# Side-chain replacements in a minibinder against a bacterial DNA-binding protein

The target, a DNA-binding protein from Pseudomonadota: MSERALDRALLLLEQASLKDLAIPNSKEYVRWQNIKRGKARLGIDEAEALAKLYPQFALWLLTGNVAPEVGQTSPNLEEVQRSESGTRNAV

The starting 84-residue minibinder: DAEDEEDSSAASEEVLRELRRKARQYSKSFSARQRRILRKALSSVRSEIEDPDEAYILGKLFRVVLEAFLARAELERRRRKRSQ

Structure prediction before any mutation:
Amino acid sequence: MSERALDRALLLLEQASLKDLAIPNSKEYVRWQNIKRGKARLGIDEAEALAKLYPQFALWLLTGNVAPEVGQTSPNLEEVQRSESGTRNAV
Amino acid sequence: DAEDEEDSSAASEEVLRELRRKARQYSKSFSARQRRILRKALSSVRSEIEDPDEAYILGKLFRVVLEAFLARAELERRRRKRSQ
């Protein structure tokens, strides 16, 4: 289901800097904050914005797969490991 | 009774046709590895589409993947020209 792509986008959003996505205190910034807090749903426009901001993760966002040989990686190898103390997606 | 089922199926097929068309449009710029990966990604997208809203979502993400691959292919092409 496409819900898996949106779930991966949420995972990426958890480590993204909202200042890279929108001007602080803008309507867009507040929407990103609400999504991050679970008060709004992440939709396709947000997933597309994340993929454009992090083009190295675009394939992973779309499919859940990586292809390092063509520069496509996942955030859990670069950023999540530094900010996460040991919990990972076991499922 | 061709209203709901035909519309859903036709919209999904149209998205898939556009994605294939865009991939072919740029295929001259892609490496063999990029083409293989894109083919697998399109197959994955096809198997996940259940309705037109999902086709739209996955189609937009696939387009971003194409753009990322194009940027890499152009970089590799420029590096080859300089290292001749």
């Amino acid at each position: 289901m496409s819900e898996r792509a949106l779930d991966r986008a949420l995972l990426l959003l958890e480590q993204a800097s909202l200042k890279d996505l929108a001007i602080p205190n803008s309507k867009e910034y507040v929407r990103w904050q609400n999504i991050k807090r679970g008060k709004a749903r992440l939709g396709i426009d947000e997933a597309e914005a994340l993929a454009k901001l992090y083009p190295q993760f675009a394939l992973w966002l779309l499919t859940g797969n990586v292809a390092p040989e063509v520069g496509q990686t996942s955030p859990n190898l670069e950023e999540v490991q530094r900010s996460e103390s040991g919990t990972r997606n076991a499922v | 009774d061709a209203e709901d089922e035909e519309d859903s199926s036709a919209a999904s097929e149209e998205v898939l046709r556009e994605l294939r068309r865009k991939a072919r449009q740029y295929s001259k710029s892609f490496s063999a590895r990029q083409r293989r990966i894109l083919r697998k990604a399109l197959s994955s997208v096809r198997s996940e589409i259940e309705d037109p809203d999902e086709a739209y979502i996955l189609g937009k993400l696939f387009r971003v993947v194409l753009e990322a691959f194009l940027a890499r292919a152009e970089l590799e092409r420029r590096r080859r020209k300089r290292s001749q």

Binder helices 2 and 3 covered a largely nonpolar patch around target L59 and L62, bordered by acidic D45 and E48 and a loop carrying E69 and V70. All structures and binding effects were computed, not measured. Each round modified the working design, the best so far.

## 1. I37L and R72Y

With I37L and R72Y, predicted affinity fell sharply. In helix 2, I37 had packed against target L59, A67, E69 and V70; in helix 3, R72 had hydrogen-bonded to the target V70 backbone. No reliable complex emerged, leaving the cause unresolved.

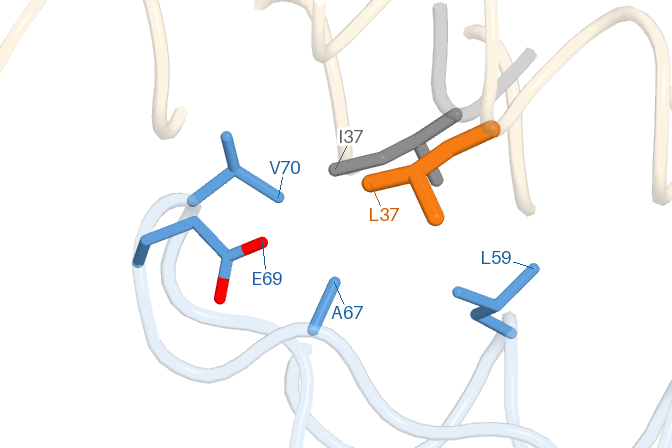
I37L beside target L59, A67, E69 and V70, with the old side chain gray, the new one orange and target residues blue. Each close-up shows one of several predicted models, with close polar atoms joined by dashes; the discussion ignores those that don't recur across predictions.

## 2. S44Q and K60R

With S44Q and K60R, the binder was predicted to bind more tightly. In helix 2, S44 had grazed target T63; the longer glutamine packed against it and hydrogen-bonded to its backbone and to target N65. In helix 3, R60 preserved lysine's salt bridges to target D45 and E48. The new hydrogen bonds plausibly helped, though neither replacement was tested alone. Both entered the working design.

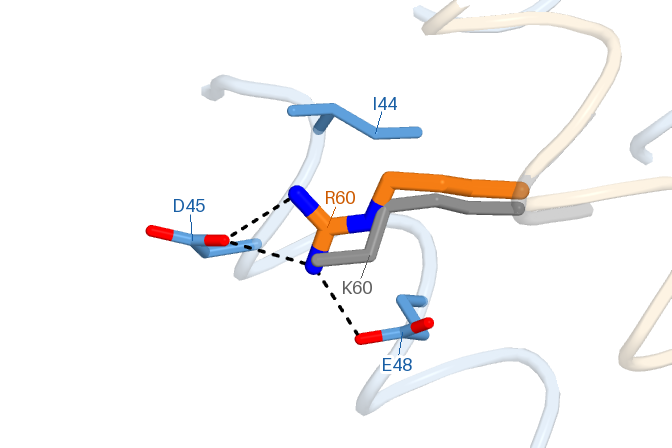
K60R beside target I44, D45 and E48.

## 3. F69M and R72Y

Introducing F69M and R72Y impaired predicted binding. The binder's F69 ring had rested on target V70 and Q72, whereas methionine only brushed V70. Y72 packed on target V70 and G71, with the backbone hydrogen bond shifting to E69. Losing the ring's broad surface may have outweighed these contacts.

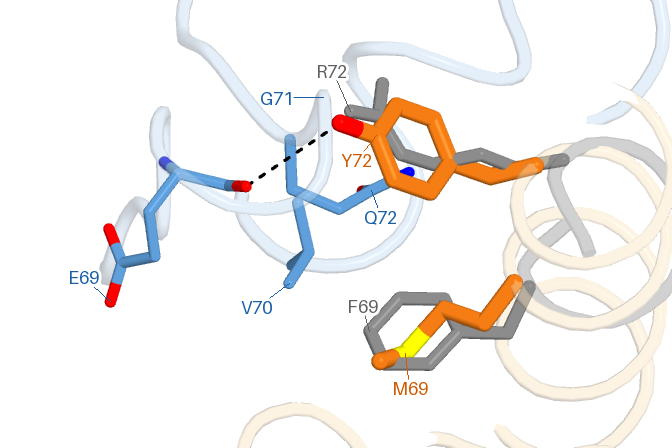
R72Y and F69M beside target E69, V70, G71 and Q72.

## 4. E54L and R72K

With E54L and R72K, computed affinity dropped. Leucine at binder position 54, in helix 3, lost the contact with target S2, as did binder I57 and L58. K72 still touched target V70 but lacked the backbone hydrogen bond, perhaps because lysine has less reach than arginine.

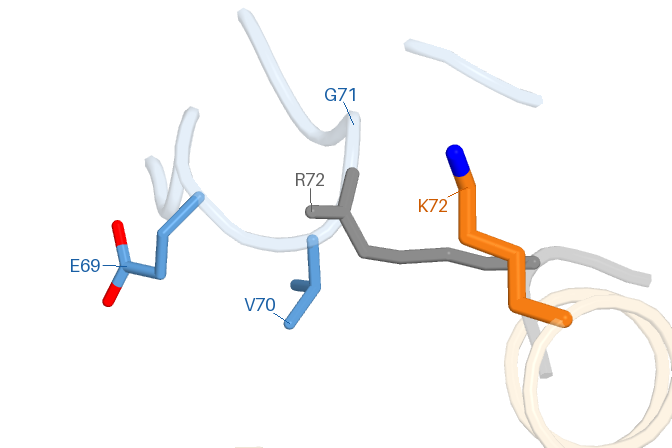
R72K beside target E69, V70 and G71.

## 5. E48Y and V65F

With E48Y and V65F, the modelled binder held far less tightly. Binder position 48 lost its contact with target M1. F65 kept valine's contacts with target A58, L59 and L62 and added Q72, but helix 2 lost contacts, including Q44's backbone hydrogen bond. The rigid ring may have displaced that helix.

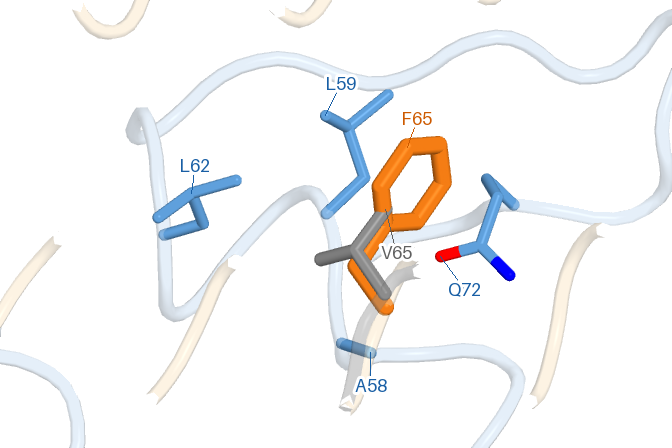
V65F beside target A58, L59, L62 and Q72.

## 6. L58I and F69M

Introducing L58I and F69M weakened predicted binding. In helix 3, I58 stayed on target L62 but exchanged S2 for M1. M69 again scarcely reached target V70, consistent with a benefit from phenylalanine's larger surface.

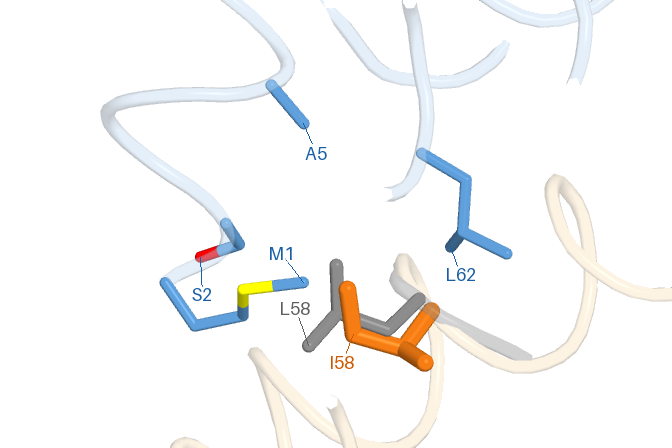
L58I beside target M1, S2, A5 and L62.

## 7. V45E and R60K

With V45E and R60K, predicted affinity fell steeply, and no dependable binding mode remained. Lysine had already formed the salt bridges in the starting design, so V45E was the likelier cause: it put a charge where binder V45 had packed on nonpolar target L62.

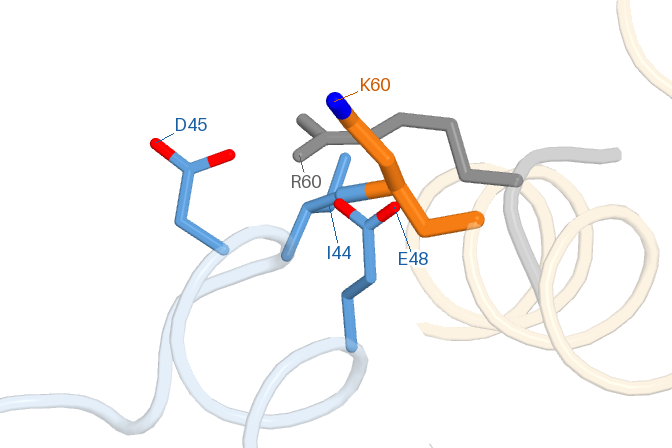
R60K beside target I44, D45 and E48.

## 8. L58G and A68S

With L58G and A68S, the binder was expected to bind less tightly. In helix 3, S68 kept alanine's packing on target P55 and added hydrogen bonds to its backbone and to Q72. G58, however, largely gave up leucine's packing on target L62. That loss, or glycine's tendency to loosen helices, probably dominated.

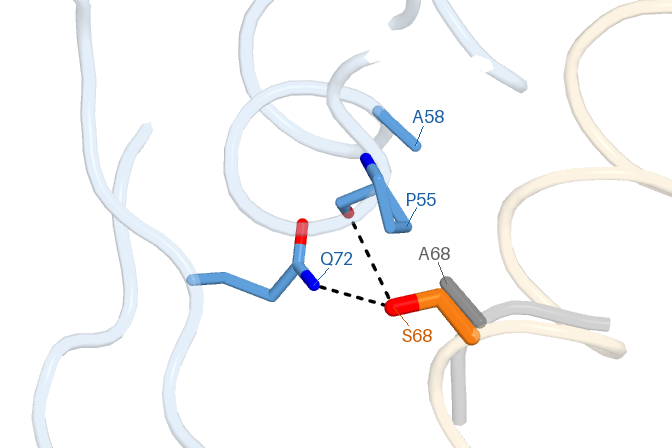
A68S beside target P55, A58 and Q72.

## 9. E48R and L61H

Introducing E48R and L61H severely impaired predicted binding, leaving no credible complex. Binder E48 had touched target M1, while binder L61 had nestled among target I44, A47 and L62. A polar imidazole probably suited those nonpolar neighbors poorly.

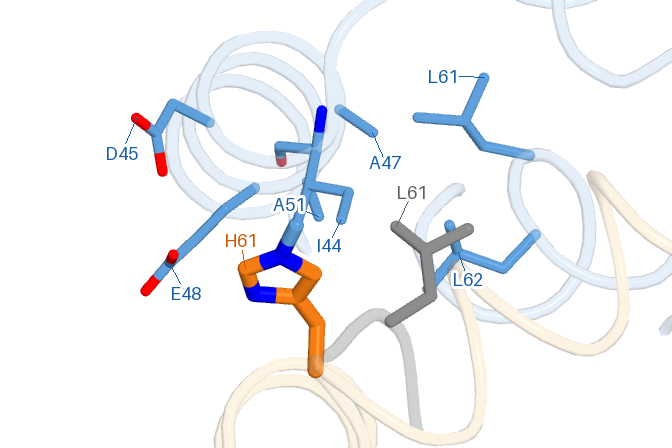
L61H beside target I44, A47, E48 and L62.

## 10. L61F and V65E

With L61F and V65E, computed affinity dropped sharply, and the binder could not be placed reliably. Both original side chains had packed on target L62. Added bulk at binder position 61, a buried charge at 65, or both could have been responsible.

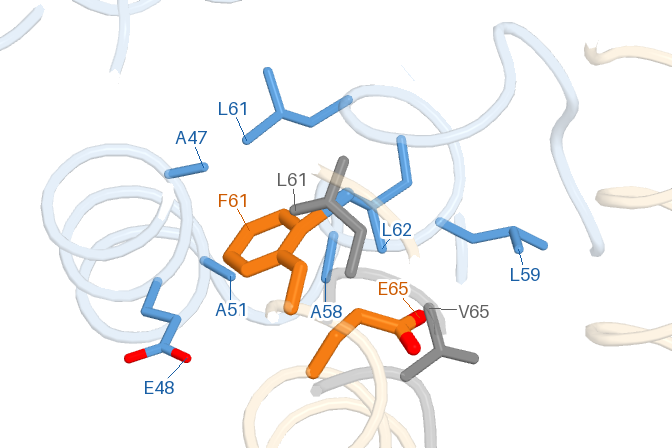
L61F and V65E beside target A47, A58, L59 and L62.

## 11. I37V and S83A

With I37V and S83A, the binder was predicted to bind about as tightly. The shorter V37 lost target E69 but kept L59, A67 and V70, apparently enough nonpolar packing. Binder position 83 made no lasting contact with either side chain. Neither replacement was retained.

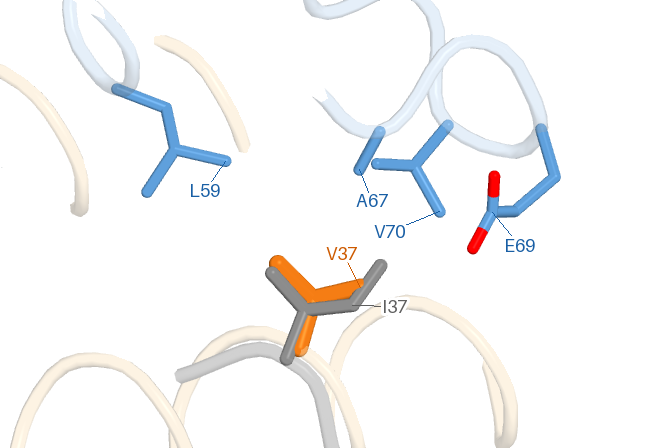
I37V beside target L59, A67, E69 and V70.

## 12. E50D and F62Y

Introducing E50D and F62Y reduced predicted binding. Binder loop position 50 remained clear of the target, and Y62 packed on target L62 as phenylalanine had. The contacts did not explain the decline.

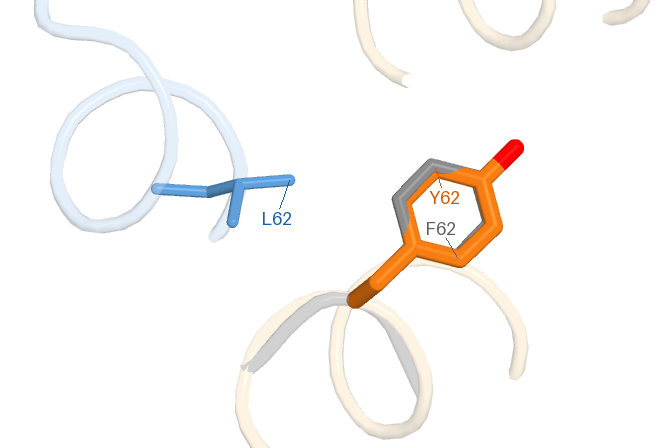
F62Y beside target L62.

## 13. Q34V and L58S

With Q34V and L58S, predicted affinity fell markedly. In helix 2, V34 kept glutamine's contact with target V70. S58 only skimmed target L62, and binder positions 54, 57 and 58 all lost target S2. As with glycine, a small residue probably left this region underpacked.

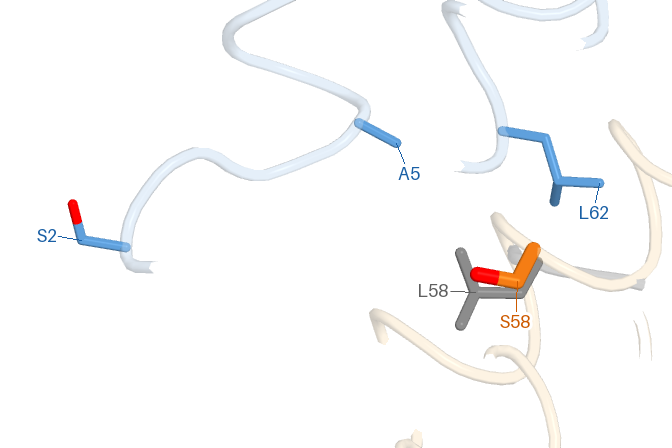
L58S beside target S2, A5 and L62.

## 14. V65M and A68V

With V65M and A68V, the modelled binder held about as tightly. M65 lost target A58 but kept L59 and L62, and V68 still rested on target P55. Flexible, nonpolar methionine may have adapted to the available space. The working design was unchanged.

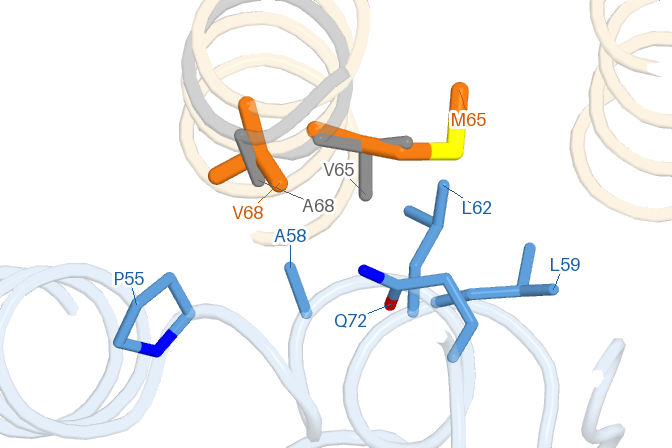
V65M and A68V beside target P55, A58, L59 and L62.

## 15. R33H and L61N

Introducing R33H and L61N greatly impaired predicted binding, and no trustworthy complex resulted. In helix 2, R33 had lain against target E69. Asparagine, like histidine earlier, brought polarity to binder position 61, probably a poor match for target I44, A47 and L62.

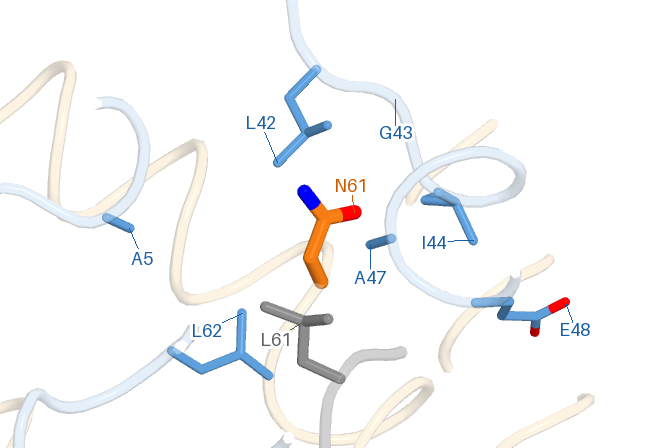
L61N beside target I44, A47, E48 and L62.

## 16. A11V and V65A

With A11V and V65A, computed affinity declined. Binder position 11, in helix 1, stayed off the interface. A65 lost target L59 and only grazed A58 and L62, suggesting that a methyl group could not fill valine's space.

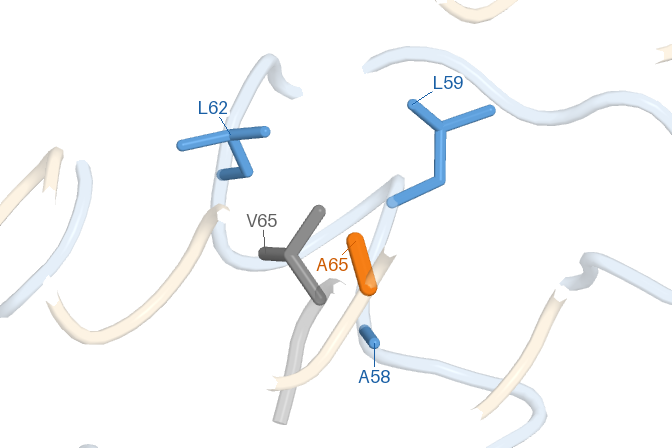
V65A beside target A58, L59 and L62.

## 17. L61V and R72W

With L61V and R72W, the binder was expected to bind much less tightly. V61 contacted target A47, L61 and L62 but no longer reached I44. W72 lay along target E69, V70 and G71 without arginine's backbone hydrogen bond. Either loss could have contributed.

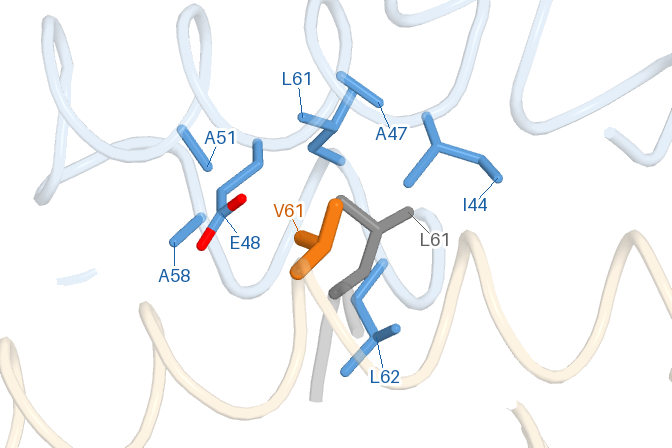
L61V beside target I44, A47, L61 and L62.

## 18. E50Q and R63T

Introducing E50Q and R63T improved predicted binding. Binder Q50 came marginally within reach of target M1, while position 63, in helix 3, made no persistent contact before or after. Each replacement removed a charge, but the contacts did not account for the gain. Both were retained.

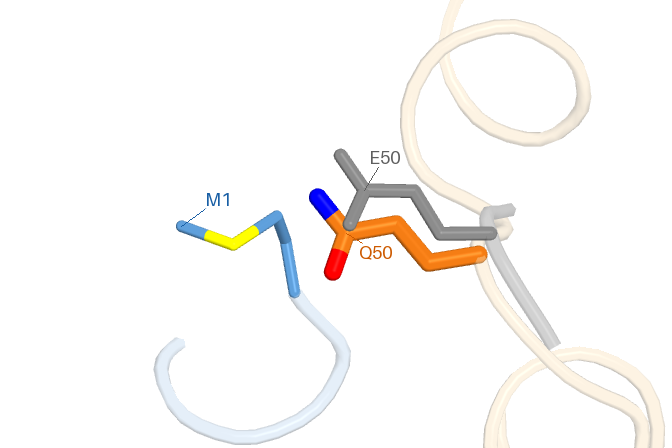
E50Q beside target M1.

## The final design and what the target favored

The best design carried S44Q, E50Q, K60R and R63T, with a confidently modelled interface and much stronger predicted binding than the start.

Its sequence: DAEDEEDSSAASEEVLRELRRKARQYSKSFSARQRRILRKALSQVRSEIQDPDEAYILGRLFTVVLEAFLARAELERRRRKRSQ

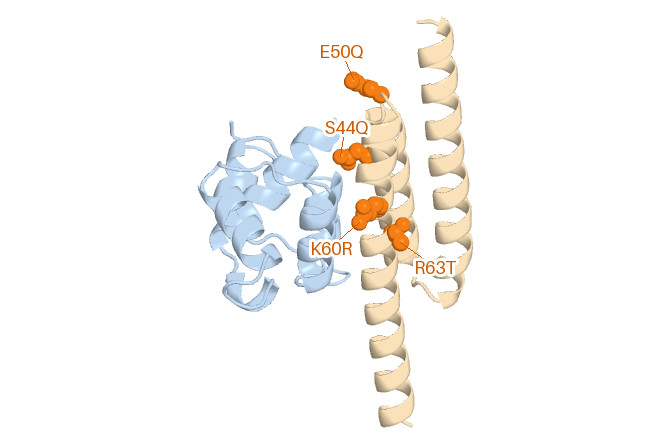
The final complex, with the target pale blue, the binder pale orange and side chains differing from the start as orange spheres.

Because replacements came in pairs, preferences at single positions remained inferences. The predictions favored nonpolar packing around target L62 from binder V45, L58, L61, F62 and V65. Every design replacing binder L61 fared far worse, whether the substitute was polar, aromatic or shorter. Binder position 65 appeared to suit valine or methionine, and 37 isoleucine or valine.

Around that core, the predictions favored binder Q44 hydrogen-bonding to target T63 and N65, and a positive side chain at 60 facing target D45 and E48. On the target's V70 loop, they favored binder F69 for packing and R72 for a backbone hydrogen bond. Uncharged Q50 and T63 in the binder were favored together, for unclear reasons.

The predictions argued against acidic residues at binder positions 45 and 65, small residues at 58 and 65, a bulky ring at 65, and giving up core packing for peripheral hydrogen bonds.